# Side-chain swaps in an antibody Fv directed at toxin YoeB

The target was toxin YoeB: MNIEFTPEGWEDYLWFQQNDKAGLKRINLLIKSIQREPFDGLGKPEPLKHNLSGFWSRRITGEHRLVYAVEDDEIRVVMCRYHY

The starting Fv, with VH and VL each numbered sequentially: VH: EVQLVESGGGLVQPGGSLRLSCAASGFILRFASVNWVRQAPGKGLEWVGEISLKNGKVTTHYAESVKGRFTISRDDSKNSLYLQMNSLKTEDTAVYYCARRPFYTASENGHKASNAPWGQGTTVTVSS VL: DIVMTQTPLSLSVTPGQPASISCKSSQSLLRSNGRTALNWVLQKPGQSPQRLIYEVSNRFSGVPDRFSGSGSGTDFTLKISRVEAEDVGVYYCMQSKGYYTFGQGTKLEIK

Predicted structure:
Amino acid sequence: MNIEFTPEGWEDYLWFQQNDKAGLKRINLLIKSIQREPFDGLGKPEPLKHNLSGFWSRRITGEHRLVYAVEDDEIRVVMCRYHY
Amino acid sequence: EVQLVESGGGLVQPGGSLRLSCAASGFILRFASVNWVRQAPGKGLEWVGEISLKNGKVTTHYAESVKGRFTISRDDSKNSLYLQMNSLKTEDTAVYYCARRPFYTASENGHKASNAPWGQGTTVTVSS
Amino acid sequence: DIVMTQTPLSLSVTPGQPASISCKSSQSLLRSNGRTALNWVLQKPGQSPQRLIYEVSNRFSGVPDRFSGSGSGTDFTLKISRVEAEDVGVYYCMQSKGYYTFGQGTKLEIK
Repeated sequence: MNIEFTPEGWEDYLWFQQNDKAGLKRINLLIKSIQREPFDGLGKPEPLKHNLSGFWSRRITGEHRLVYAVEDDEIRVVMCRYHY
Repeated sequence: EVQLVESGGGLVQPGGSLRLSCAASGFILRFASVNWVRQAPGKGLEWVGEISLKNGKVTTHYAESVKGRFTISRDDSKNSLYLQMNSLKTEDTAVYYCARRPFYTASENGHKASNAPWGQGTTVTVSS
Repeated sequence: DIVMTQTPLSLSVTPGQPASISCKSSQSLLRSNGRTALNWVLQKPGQSPQRLIYEVSNRFSGVPDRFSGSGSGTDFTLKISRVEAEDVGVYYCMQSKGYYTFGQGTKLEIK
């Protein structure tokens, strides 16, 4: 499955690249897990509600979540920093 | 609930311009792929164009019949999509709908498409 | 462009009888993830289109189980096991593998 970042998601990814390399490594593992099984696996996958209905999250740390959606055969990452 | 509402239709002369709006609620528009589809009186459904995200960039694509004349854009602060129609022709007379591509989620039997209803449409009439 | 061809273009059915609509695509609708991007849409008189079926055979929420889809590759079928008065309208097949394209529509009428 293809990985697409929104501009916001990409800026978050670059922040980890510059500021938290352990977090970046975690994000990369989570993305591989999502590509194998979009709704199960690493990081306690969880469907989101309200204005983020249709999105899923994976835990990066206590502070940070990886938020994504699945559309056709694409995984769209919309944020990697903070808690929604 | 997911909802799309089209507006801005009306009567316009050939060669004129008109801007349609599609207001989204229940989801964040900029994260979705959204299509304009039209239906001429007594005719079938015809794809007009799509706004999407490809390789981290907002991209648009258009049917050949409207390419160069129609432009899709959006205003993220209003969670709204627009169709700017220039150089209108009588064959552009139609009801115009917007429709989101469904998102997928988990279900008991694998994965399931979320509901992604069409809007009610807005009517454009191009007539002398 | 992927061309979608429906047959028949018009269908008149006695209430309670089955109906069947064929859709053929000019190329395979199979995505790289193993799912097939064939959809069915119904437009009832005076209404906007409503989604019926995605990925060949899956009903959207609220769609009665008398609607069923089947097929693979380039050949697809929508069946209504027992036609009811509220089923009147135009049925479109639609592919979502690329930019959307639609069949010509099949008008279903009650006899």

All structures and binding outcomes described here were predicted by computation, and none was measured.

## VH A106P + S114L

Due to VH A106P + S114L, both in CDR-H3, the predicted interaction was greatly reinforced. VH P106 lay against target F39 and W56, as alanine had, while VH L114 grazed target G54, where serine had made no steady contact. Proline may have stiffened the loop while offering the aromatic rings more nonpolar surface, although this candidate could not apportion the gain between the swaps.

Elsewhere, VH I28 met target N51, VH F31 met target L52, and VH S52 hydrogen-bonded to target R76. Polar links from VH F31, K54 and T105 were lost. The double variant became the parent sequence.

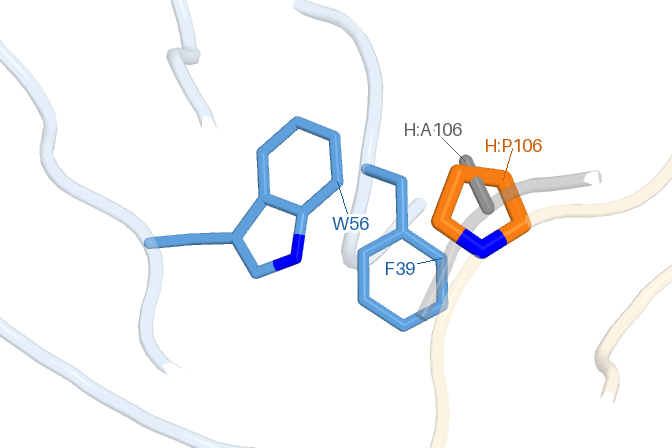
VH A106P is shown with target F39 and W56, with the old side chain gray, the new one orange and target residues blue. The close-ups each come from a single predicted structure, whose polar contacts are dashed; the description keeps to bonds found in a majority of the models.

## VH L114N

Against the parent sequence, VH L114N was predicted to be weaker. Asparagine gave up leucine's light contact with target G54 and found no steady partner, although VH F31 regained a backbone hydrogen bond to target R76. A nonpolar side chain seemed useful at this edge of CDR-H3, even with so little direct contact. Leucine was kept.

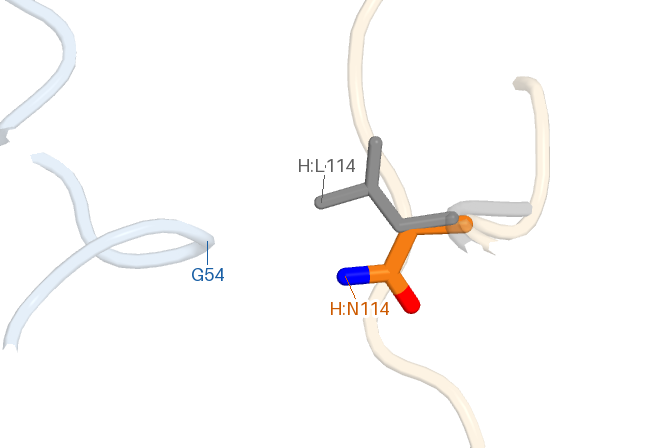
VH L114N is shown with target G54.

## VH S52R

The CDR-H2 swap VH S52R weakened modelled binding. Serine had hydrogen-bonded to target R76. Arginine instead formed salt bridges with target E71 and E74, but brought its positive charge close to that same R76. Repulsion and the lost hydrogen bond probably outweighed the new ion pairs, a hazard wherever acidic and basic groups share a patch. Serine stayed.

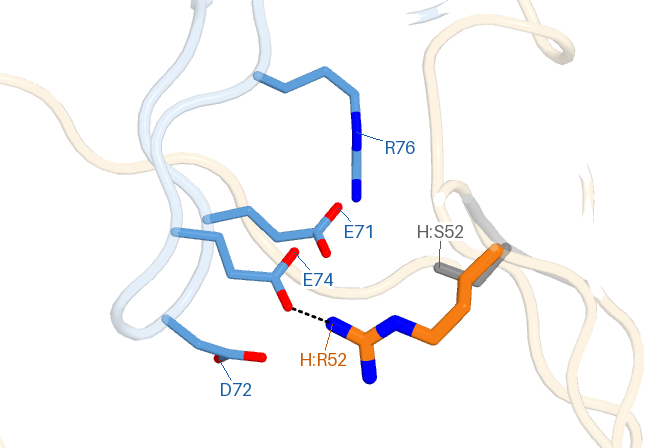
VH S52R is shown with target E71, D72, E74 and R76.

## VL N33S

The VL N33S swap in CDR-L1 was roughly neutral for predicted binding. Asparagine had rested against target D73, and serine hydrogen-bonded to it. The backbone bond between VH F31 and target R76 also returned. Either small polar residue apparently suited this acidic loop, and the parent sequence was left unchanged.

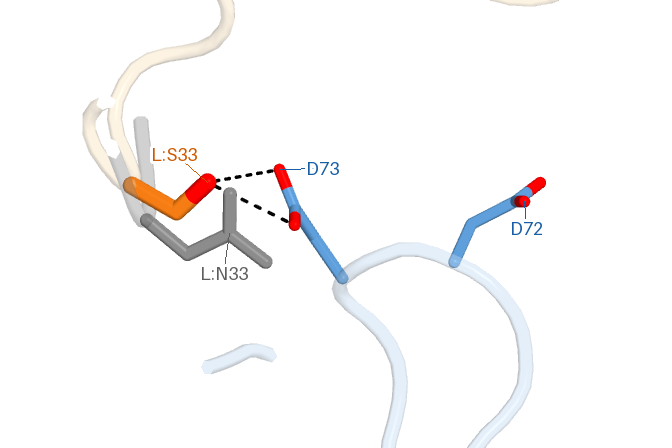
VL N33S is shown with target D72 and D73.

## VH G26Y

Had VH G26Y been adopted, the parent sequence would have been about matched in predicted binding. Glycine and tyrosine alike only brushed target H50 and N51. The added ring found no substantial surface to cover, suggesting that this CDR-H1 position was peripheral. Glycine was retained.

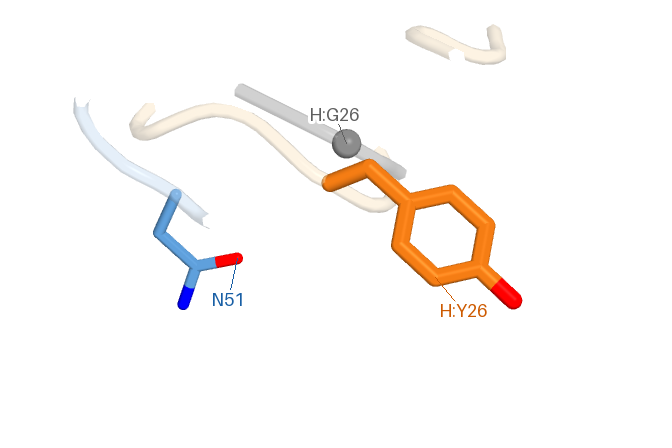
VH G26Y is shown with target N51.

## VH L53I

Due to VH L53I in CDR-H2, the computed interaction was reinforced. Isoleucine touched the same target residues as leucine, T6 and R76. VH F31 lost contact with target T6 and recovered its backbone hydrogen bond to target R76.

That bond had also returned in a weaker candidate and a neutral one, so it was hardly a sufficient explanation. Branching nearer the backbone may simply have fitted the site better. The swap entered the parent sequence.

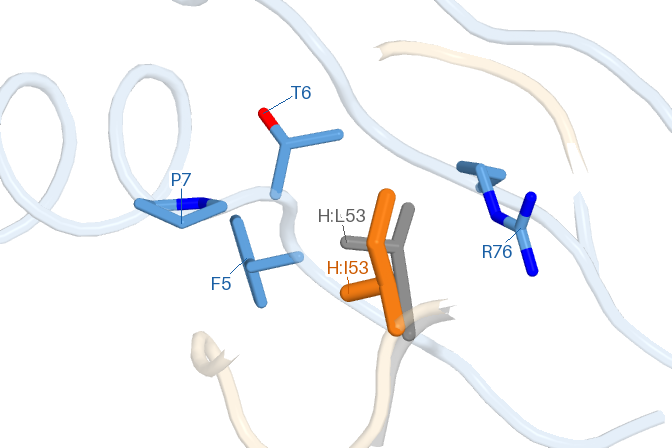
VH L53I is shown with target F5, T6, P7 and R76.

## VH I53L + F103I

Compared with the parent sequence, VH I53L + F103I gave weaker predicted binding. The restored VH L53 still touched target T6 and R76. In CDR-H3, VH F103 had covered target F55, A69 and E71, whereas isoleucine reached G54 and E71, leaving the two hydrophobic partners behind. VH S33 also lost its backbone hydrogen bond to target E71.

The lost nonpolar contact may have mattered, but undoing the favorable swap at VH 53 could itself have explained the decline. Neither swap was kept.

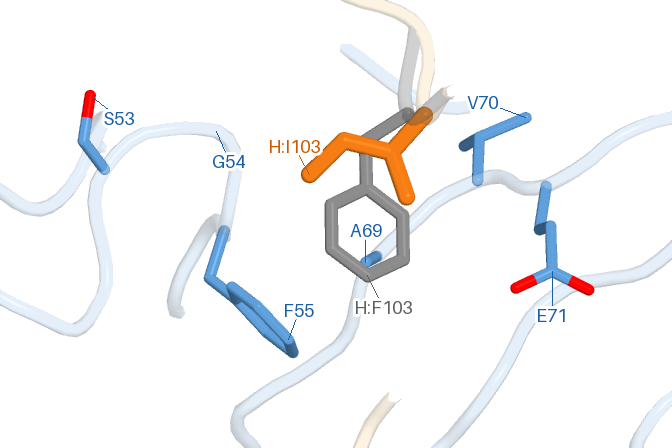
VH F103I is shown with target S53, G54, F55, A69, V70 and E71.

## VH I28Q

The CDR-H1 swap VH I28Q greatly weakened predicted binding. Isoleucine had sat against target N51 and L52, which glutamine only skimmed, and the hydrogen bond from VH S52 to target R76 disappeared. A flexible polar amide was probably a poor substitute for a compact hydrocarbon beside the target's leucine. Isoleucine remained.

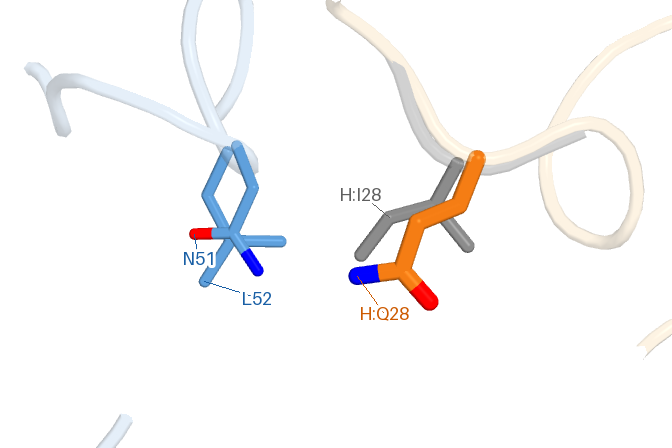
VH I28Q is shown with target N51 and L52.

## VH S33T

The VH S33T swap in CDR-H1 was about neutral for modelled binding. Threonine preserved serine's side-chain hydrogen bonds to target E71 and R76, though the backbone bond to that glutamate was lost. The shared hydroxyl appeared to be the useful feature, with room beside it for a methyl group. The parent sequence kept serine.

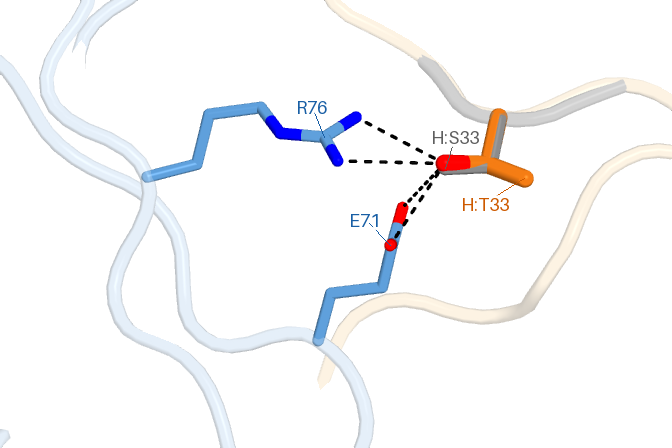
VH S33T is shown with target E71 and R76.

## VH G26S + Y104N

Had VH G26S + Y104N been adopted, the parent sequence would have been by far the better predicted binder. The contacts did not explain this. VH S26 remained on the fringe of target H50 and N51, and VH N104 in CDR-H3 kept both the contact and the backbone-to-backbone hydrogen bond with target V70. VH K54 even gained a salt bridge to target E74, and VH F103 reached target G54.

Since VH 26 had tolerated tyrosine, losing the aromatic ring at VH 104 was the likelier cause, but neither swap was tested alone. Both were set aside.

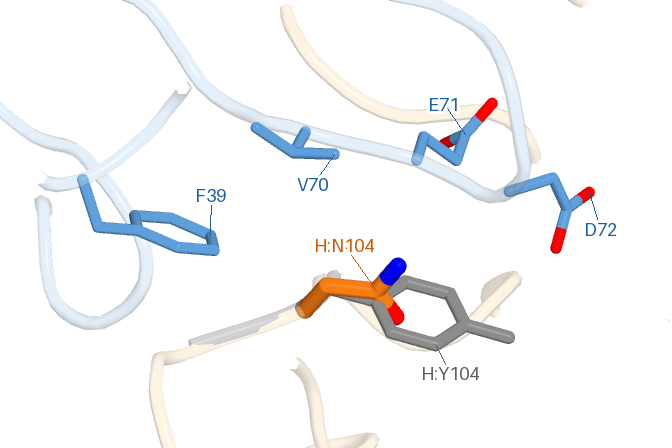
VH Y104N is shown with target F39, V70, E71 and D72.

## VH P102R

Due to VH P102R in CDR-H3, the predicted interaction was undermined. Like proline, arginine made only glancing contact with target V70, E71 and D72, and it formed no salt bridge despite the nearby acids. VH Y104 gained a contact with target D72. The contacts offered no clear cause, though proline may have helped hold the loop in shape. It was retained.

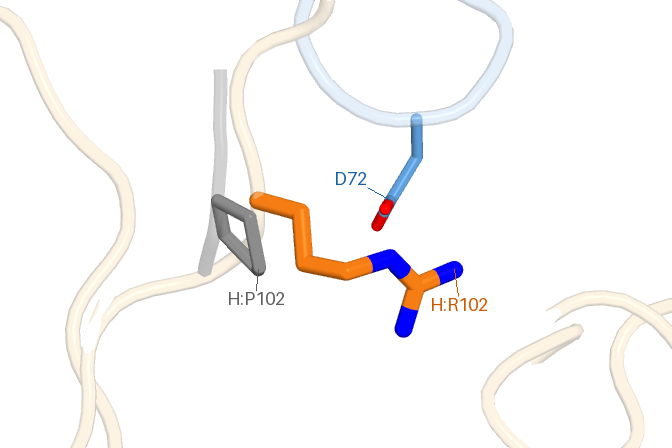
VH P102R is shown with target D72.

## VH G56M

Relative to the parent sequence, VH G56M was computed to be weaker. This CDR-H2 glycine had shared a backbone-to-backbone hydrogen bond with F5, in a target strand. With methionine the Fv adopted a different pose, placing the new side chain among target L52, F55, V67, V78, M79 and Y84.

Those hydrophobic contacts therefore belonged to another arrangement and could not be read as additions to the original interface. Glycine's small size or backbone freedom probably allowed the close approach to the strand, and it was kept.

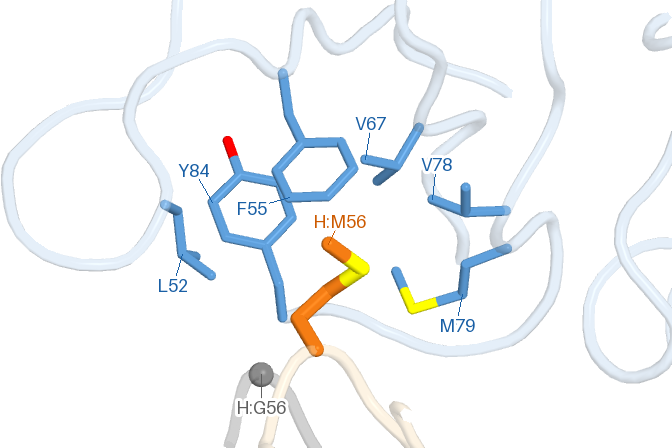
VH G56M is shown with target L52, F55, V67, V78, M79 and Y84, with the old binder overlaid on the new pose.

## VH S33W

The CDR-H1 swap VH S33W sharply weakened predicted binding. Tryptophan leaned on target E74 and forfeited serine's hydrogen bonds to target E71 and R76. VH R101 lost contact with target E71, and VL N33 with target D73, while new contacts from VH F103 and Y104 failed to compensate. Together with the tolerance for threonine, this suggested a confined polar site suited to a small hydroxyl side chain. Serine stayed.

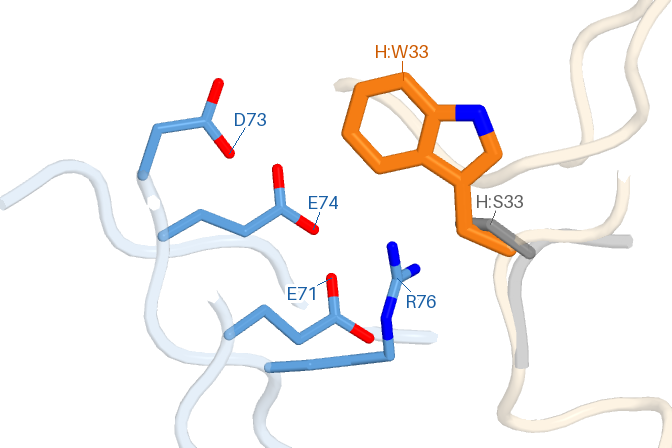
VH S33W is shown with target E71, D73, E74 and R76.

## VH F103L

The VH F103L swap in CDR-H3 helped predicted binding. Leucine kept phenylalanine's contacts with target F55, A69 and E71 and added G54, so an aromatic ring was not required. Isoleucine, in the earlier paired swap, had also reached target G54 but had lost F55 and A69. Leucine's more distant branch point may have let it span the whole patch. The swap joined the parent sequence.

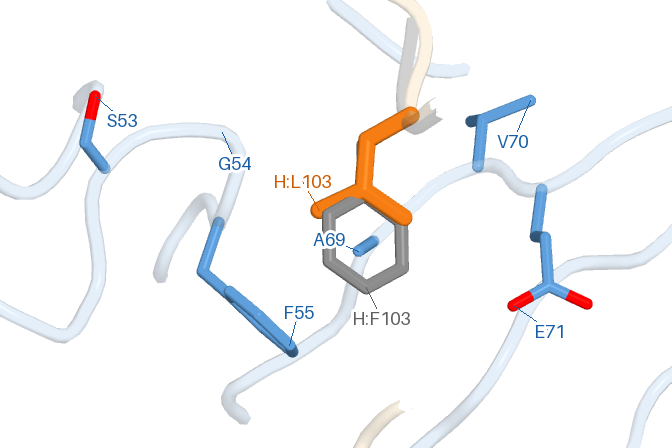
VH F103L is shown with target S53, G54, F55, A69, V70 and E71.

## VH G56L + L103F

Had VH G56L + L103F been adopted, the parent sequence would have been much the better binder in the predictions. The Fv took a different pose. VH L56 lost glycine's backbone bond with target F5 and settled among target L52, F55, V67, M79 and Y84. VH F103 left leucine's patch for target F5, T6, P7 and R76.

The rearrangement echoed VH G56M and pointed to bulk at that position, but the candidate also reversed a favorable swap, so both changes may have contributed. Neither was carried forward.

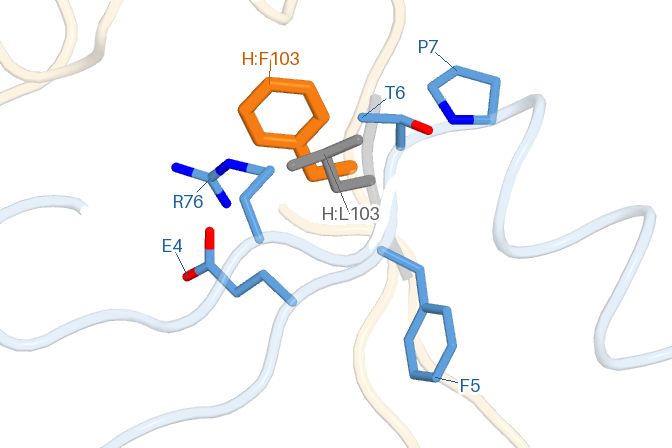
VH L103F is shown with target E4, F5, T6, P7 and R76, with the old binder overlaid on the new pose.

## VH L53I + F103L + A106P + S114L

The best design in the series carried VH L53I + F103L + A106P + S114L, with VL unchanged. It was predicted to bind far better than the starting Fv, and its interface was modelled with confidence.

Its sequence was: VH: EVQLVESGGGLVQPGGSLRLSCAASGFILRFASVNWVRQAPGKGLEWVGEISIKNGKVTTHYAESVKGRFTISRDDSKNSLYLQMNSLKTEDTAVYYCARRPLYTPSENGHKALNAPWGQGTTVTVSS VL: DIVMTQTPLSLSVTPGQPASISCKSSQSLLRSNGRTALNWVLQKPGQSPQRLIYEVSNRFSGVPDRFSGSGSGTDFTLKISRVEAEDVGVYYCMQSKGYYTFGQGTKLEIK

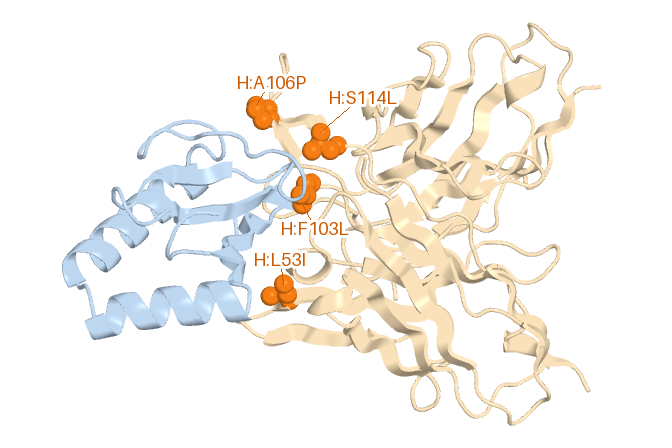
The final complex is shown with YoeB pale blue, the Fv pale orange and the side chains that differ from the start as orange spheres.

## What the predictions favored against YoeB

The predictions favored well-fitted nonpolar side chains: VH I28 against target N51 and L52, VH I53 against target T6 and R76, and VH L103 across target G54, F55, A69 and E71. VH P106, over target F39 and W56, was favored in company with VH L114, where leucine also surpassed asparagine. VH F31 covered target L52, F55 and V78 but was never varied.

Beside target E71 and R76, the models preferred small hydroxyl residues, with serine or threonine at VH 33 and serine at VH 52. Salt bridges, also untested by swaps, joined VH R30 to target E8 and both VH R101 and VL R31 to target D72. Backbone pairing linked VH G56 to target F5 and VH Y104 to target V70. The results supported keeping that glycine, VH P102 and, less certainly, that tyrosine. There was some latitude at VH 26 and VL 33.

The predictions argued against bulk at VH 33 or 56, polar amides at VH 28 or 114, and arginine at VH 52 or 102, even with acidic target residues nearby.